The target is subunit IIA of a PTS lactose/cellobiose transporter from Lactobacillales: MMKSNTQSNENLDAAMNLIVNGGNARSSAMAAIKAARMGDFETAAAKLAEADTYIKEAHTKETALLTAEASGEPVNITLLMIHGQDHLMNAITIRDLADEFITLYQRQAKQ

The starting design is a 74-residue minibinder: SRRSDEVQQLVALALAALSLIFGSHPKAQEIMNELYAIYKKWRASGNKDEELADELLERASRYLRDAIEFMRSQ

The site is a mostly helical surface of the target. One stretch runs from N9 to S27, with the nonpolar L12, M16, I19 and V20 set among the polar D13, N17 and N24. Farther along the chain, L80, H83 and H87 complete the patch.

The binder meets it mainly with two helices. On helix 1, V11, A12 and L15 rest against the target's M16, while S19 hydrogen bonds to its H83 and H87. On helix 2, Q29 and N33 hydrogen bond to the target's N24, Y36 to N17 and Y39 to D13, which also forms a salt bridge with the binder's R43. All the structures and binding effects described here are computed, and it would take experiments to confirm them.

## Round 1: A16Y

With A16Y, the modelled interface deteriorates, and the starting design remains the running best. The binder's A16, on helix 1, only grazes the target's I19, L80 and H83. Tyrosine reaches far enough to pack against L80 and H83, but other contacts rearrange: the binder's L20 leaves H83 and its S24 leaves R26, while its M32 finds V20. The ring may be shifting the binder more than the added packing is worth.

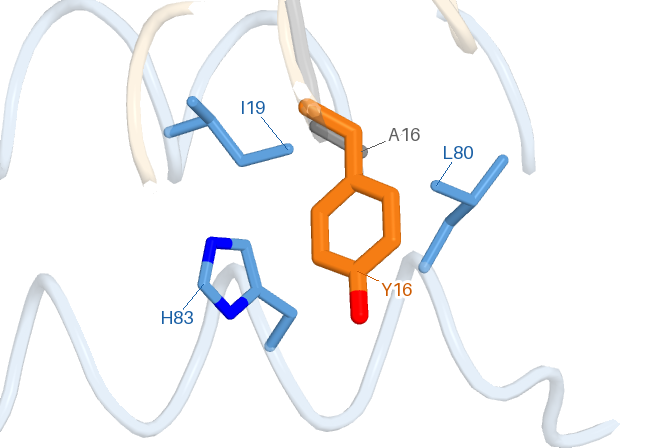
A16Y beside the target's I19, L80 and H83, with the old side chain in gray, the new one in orange and the target's residues in blue. Dashes in these pictures mark polar contacts in a single prediction; the text counts only contacts that most of the models share.

## Round 2: Q9R

Q9R leaves the modelled interface essentially unchanged and is not kept. Glutamine at this helix 1 position only brushes the target's L12, and arginine does the same. A positive charge has little to offer a leucine, and it finds no other partner.

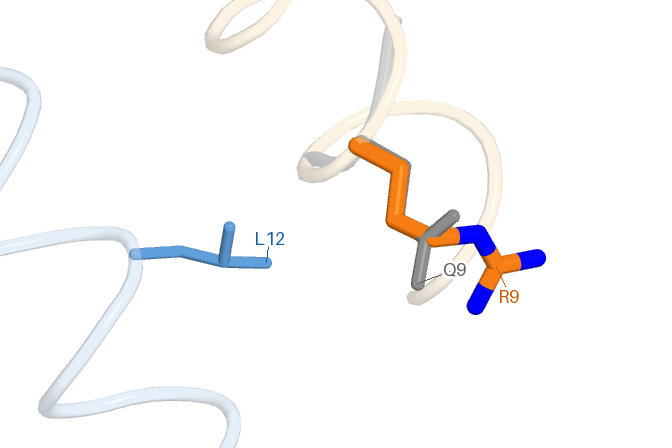
Q9R and the target's L12.

## Round 3: A16K

The modelled interface deteriorates with A16K, so alanine stays. Like tyrosine, lysine turns a glancing contact into packing against the target's L80 and H83. Its charged tip forms no salt bridge, however, and holding a charge beside a nonpolar residue could be costly. More contact does not necessarily make a better design.

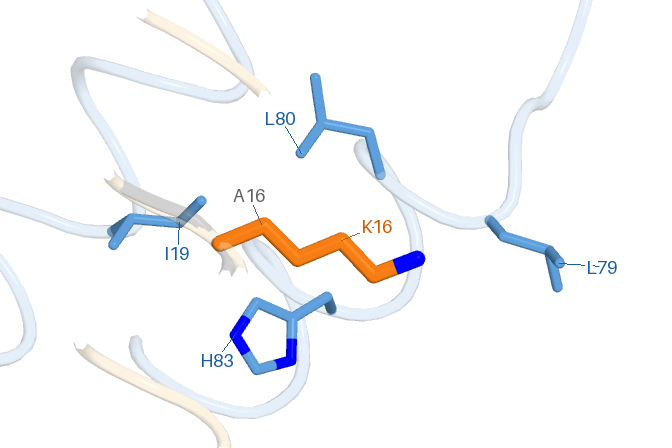
A16K with the target's I19, L79, L80 and H83.

## Round 4: S19A/S24P

S19A/S24P makes the modelled interface deteriorate, and neither mutation is kept. Alanine at binder position 19 still lies against the target's H87, but without a hydroxyl it cannot hydrogen bond to H83 or H87. In the loop after helix 1, proline touches the target's R26 just as serine did. The lost bonds are the obvious suspect, though proline also restricts the backbone, and this pair cannot separate the two effects.

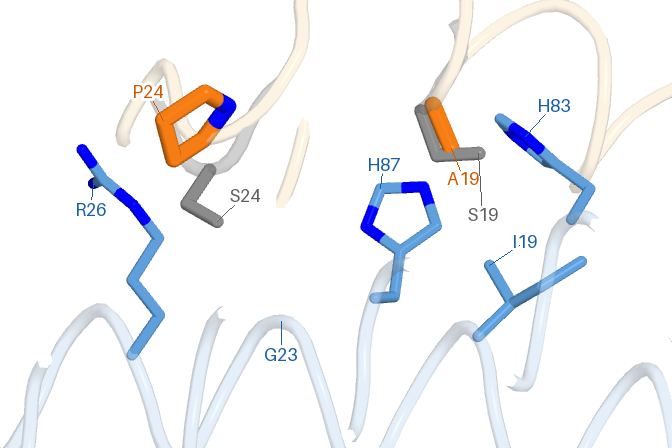
S19A/S24P with the target's I19, G23, R26, H83 and H87.

## Round 5: L13A/S24K

With L13A/S24K, the modelled interface improves, and this design becomes the running best. Binder position 13, on helix 1, has no lasting contact with the target as either leucine or alanine. Lysine in the loop actually gives up the contact that serine had with the target's R26. Elsewhere, the binder's M32 settles against V20 and its Q29 moves off G23.

These contacts do not clearly explain the gain. The effect may be indirect, through how the binder's helices sit, and neither mutation can be credited alone.

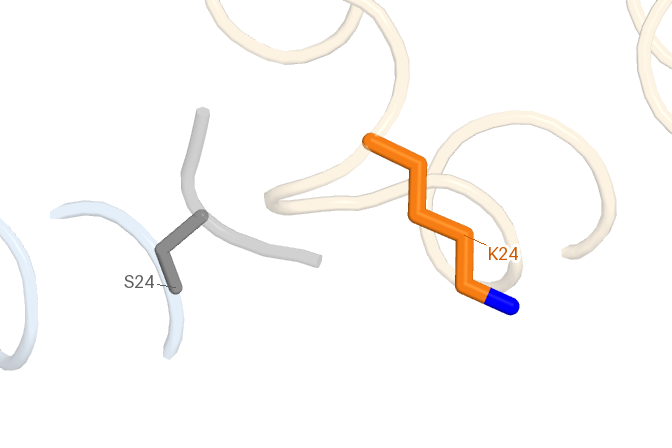
S24K, with the old binder laid onto the new pose and no target residue close enough to draw.

## Round 6: A16Y on the new background

When A16Y is added to the L13A/S24K design, the modelled interface deteriorates, and the mutation is dropped. The ring again packs against the target's L80 and H83, and the binder's Y36 gains packing on N17. No contacts are lost this time, so the losses in round 1 cannot be the whole explanation for tyrosine's poor showing.

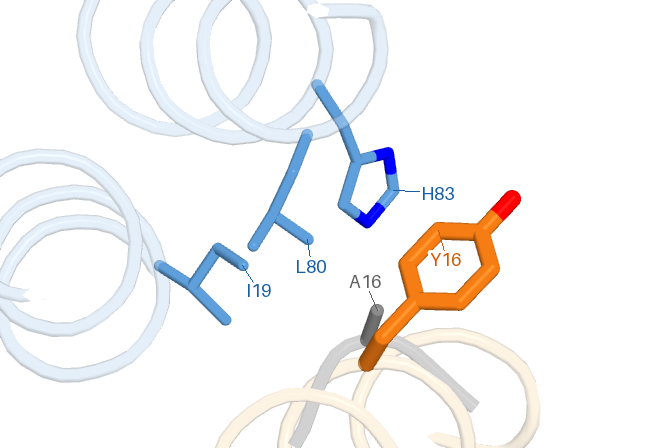
A16Y with the target's I19, L80 and H83.

## Round 7: S19A/Y36H

The modelled interface deteriorates sharply under S19A/Y36H, leaving the running best as it was. Alanine at binder position 19 loses the hydrogen bond to the target's H83. On helix 2, Y36 had been doing two jobs, covering the target's M16 and V20 with its ring and bonding to N17 with its hydroxyl. The shorter, more polar histidine touches N17 and V20 but loses both that bond and the M16 contact. Damage on both helices plausibly accounts for the size of the drop, though each mutation's share is unknown.

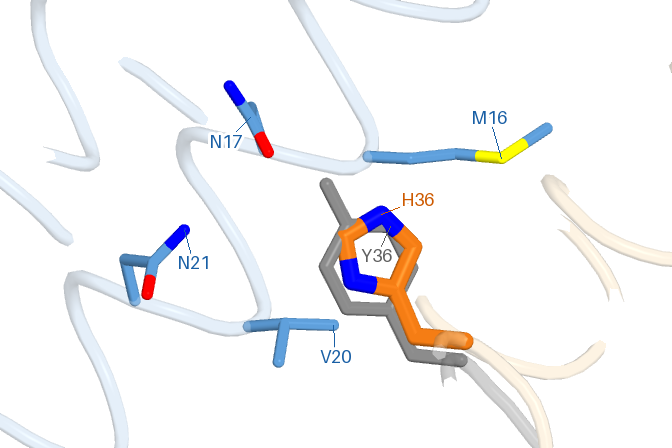
Y36H with the target's M16, N17, V20 and N21.

## Round 8: D5N/A16S

D5N/A16S is set aside because the modelled interface deteriorates. Near the start of helix 1, the binder's D5 barely reaches the target's N9, and asparagine only skims the target's N5 and N9. Serine at binder position 16 keeps the same faint contacts as alanine.

The contacts offer little explanation. Removing a charge could matter, as could adding a hydroxyl with no partner. Serine is small, so if position 16 is responsible, bulk is not its only concern.

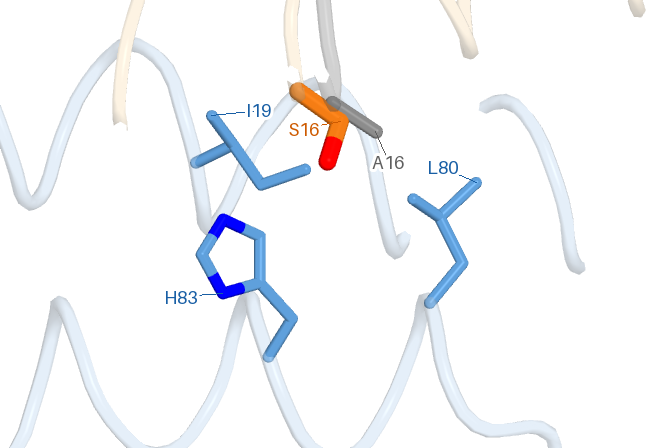
A16S with the target's I19, L80 and H83.

## Round 9: Y39K

With Y39K alone, the modelled interface deteriorates severely, and tyrosine is retained. The binder's Y39, on helix 2, hydrogen bonds to the target's D13 and lays its ring against M16. Lysine might seem a natural partner for an aspartate, but the variant has no reliably predicted binding arrangement, so its contacts cannot be read. The likely lesson is that a flexible positive charge cannot replace a rigid ring that serves both polar and nonpolar neighbours.

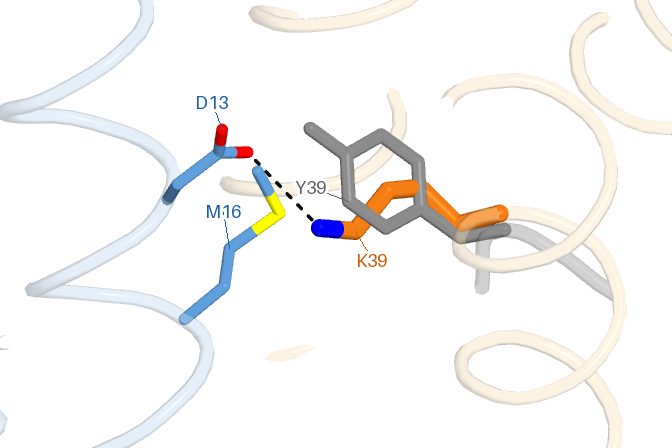
Y39K with the target's D13 and M16.

## Round 10: R72E

The modelled interface holds steady with R72E, which is not carried forward. This position is on the binder's helix 3, and neither arginine nor glutamate makes a persistent contact with the target. That probably explains why even a charge reversal goes unnoticed.

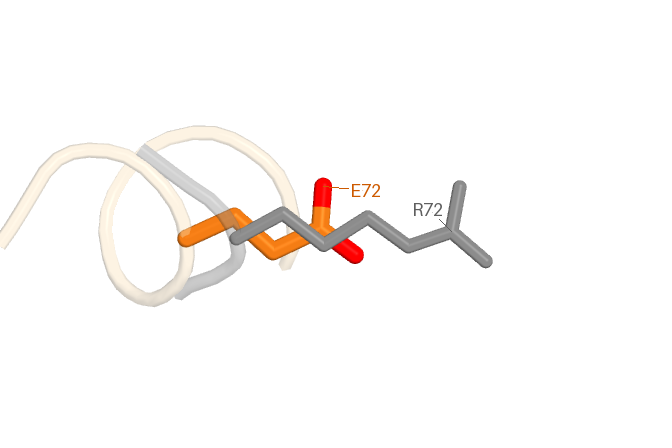
R72E, with no target residue near enough to draw.

## Round 11: A13S

A13S makes no appreciable difference to the modelled interface, so the running best keeps alanine. Neither side chain engages the target. Binder position 13 appears to accept either small residue, although that does not reveal whether removing its leucine helped in round 5.

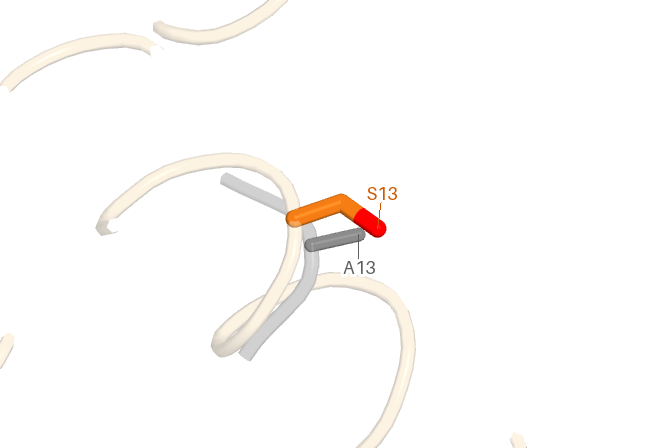
A13S, with no target residue close enough to show.

## Round 12: N33R/R43Q

N33R/R43Q causes the modelled interface to deteriorate markedly, and both mutations are discarded. Both lie on helix 2. Arginine at position 33 still hydrogen bonds to the target's N24, while glutamine at 43 reduces the salt bridge with the target's D13 to an ordinary hydrogen bond. The binder's M32 also comes away from V20.

Keeping the same partners is evidently not enough. The lost charge pairing may be to blame, or the long arginine may displace the helix where asparagine fitted.

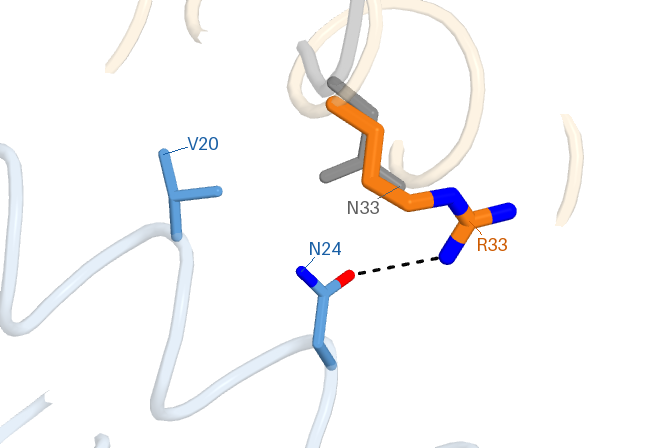
N33R with the target's V20 and N24.

## Round 13: Q8F

With Q8F, the modelled interface improves, giving a new running best that carries Q8F/L13A/S24K. In the previous best, the binder's Q8 on helix 1 only skimmed the target's N9, L12, D13 and M16. Phenylalanine packs against N9. One turn away, the binder's D5 now rests on the target's N5 and hydrogen bonds to its N5 and N9.

This mutation comes alone, so it earns the credit. A rigid, flat ring may seat this end of the helix better than a flexible glutamine, bringing the aspartate within reach of the target's amides.

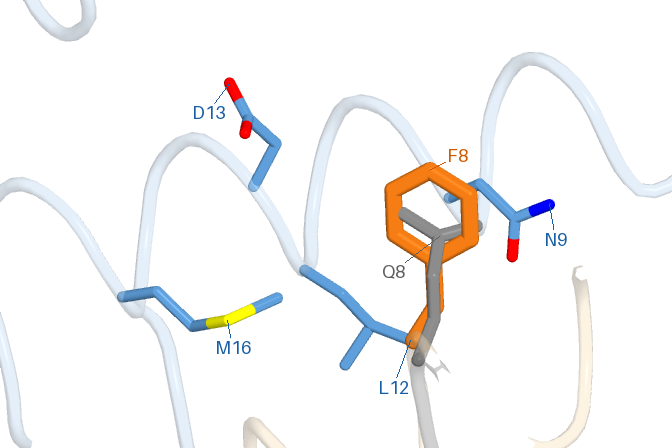
Q8F with the target's N9, L12, D13 and M16.

## Round 14: D5L/Y36F

The modelled interface deteriorates with D5L/Y36F, and the pair is not adopted. Leucine at binder position 5 cannot make the aspartate's hydrogen bonds and hardly touches the target's N5 and N9. Phenylalanine at 36 still covers the target's M16 and V20, but only packs against N17, where tyrosine had a hydrogen bond. The binder's F8 gains contact with the target's L12, apparently too little to compensate. Both mutations remove polar bonds, so either could contribute.

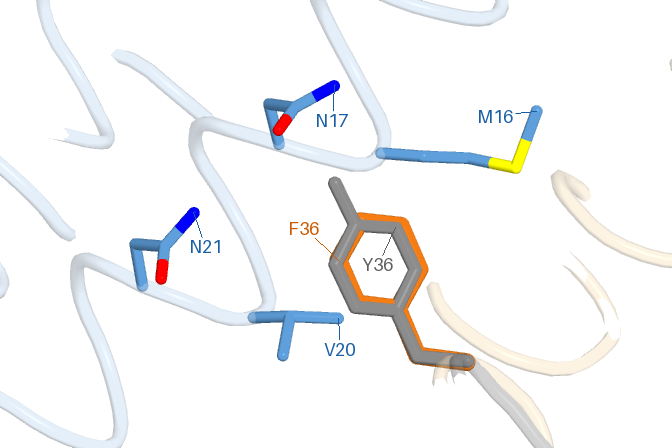
Y36F with the target's M16, N17, V20 and N21.

## Round 15: D5E/L15K

Under D5E/L15K, the modelled interface deteriorates steeply, and the running best stands. No dependable bound structure emerges, so the new side chains have no contacts to interpret. The binder's L15 had been packed against the target's M16 and V20, where a charged lysine would be a poor chemical match. That seems the likelier cause, but lengthening the binder's D5 could also upset its bonds to the target's N5 and N9.

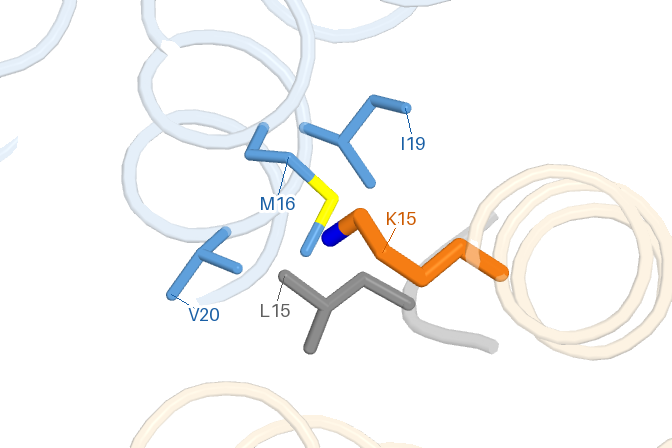
L15K with the target's M16, I19 and V20.

## Round 16: F8V/V11E

F8V/V11E brings a large deterioration in the modelled interface and is rejected. Valine at binder position 8 packs on the target's N9 and L12, but the binder's D5 loses its hold on the target's N5. Glutamate at 11 still touches the target's M16, now placing a negative charge where a nonpolar valine sat. Burying that charge is probably costly, and removing the ring may undo the gain from round 13.

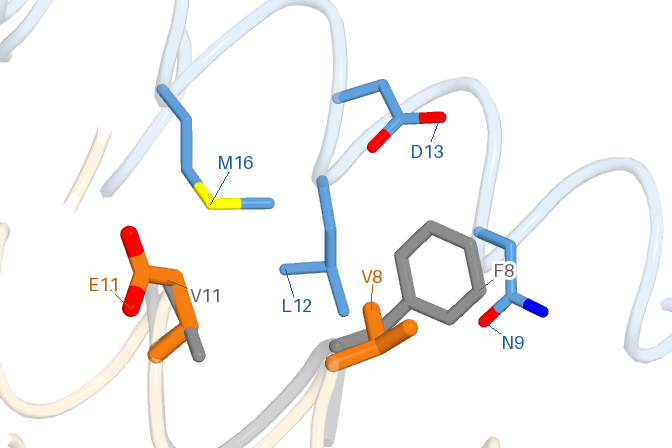
F8V/V11E with the target's N9, L12, D13 and M16.

## Round 17: D5Q/S19Y

With D5Q/S19Y, the modelled interface deteriorates heavily, and neither mutation survives. Glutamine at binder position 5 keeps a hydrogen bond to the target's N5 but loses the one to N9. Tyrosine at 19 packs against the target's I19 and H87 and still bonds to H87, but no longer to H83. The binder's L20 also leaves H83, and its F22 leaves G23. The ring may be too large for the space serine occupied, though its effect cannot be separated from that of D5Q.

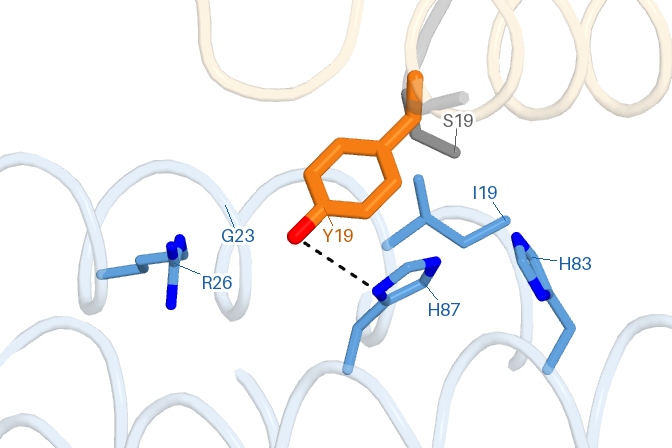
S19Y with the target's I19, G23, R26, H83 and H87.

## What this target wants

The best design overall carries Q8F/L13A/S24K: SRRSDEVFQLVAAALAALSLIFGKHPKAQEIMNELYAIYKKWRASGNKDEELADELLERASRYLRDAIEFMRSQ

Its modelled interface is greatly improved over the start, and its pose is predicted with confidence.

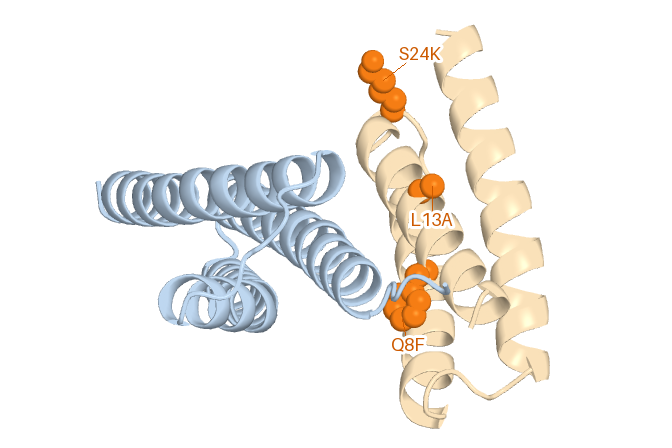
The whole final complex, with the target in pale blue, the binder in pale orange and the side chains that differ from the start as orange spheres.

The predictions favor a nonpolar centre, with the binder's V11, A12, L15 and M32 covering the target's M16 and V20. They also favor tyrosines at binder positions 36 and 39, whose rings join that packing while their hydroxyls reach the target's N17 and D13. At position 8 they prefer phenylalanine against the target's N9.

Around this centre, the favored design has closely matched polar partners: the binder's D5 for the target's N5 and N9, S19 for H83 and H87, Q29 and N33 for N24, and R43 for D13. Most of the evidence for these comes from paired mutations, so it is less firm than that for F8 and Y39. Positions 9 and 72 tolerate the charge changes tried, while the alanine at 13 and lysine at 24 are favored together, for reasons the contacts leave unclear.

The predictions argue against charges at binder positions 11 and 15, against giving up the tyrosines or the salt bridge, and against replacing S19. They also favor leaving alanine at 16, even though larger side chains there touch more of the target.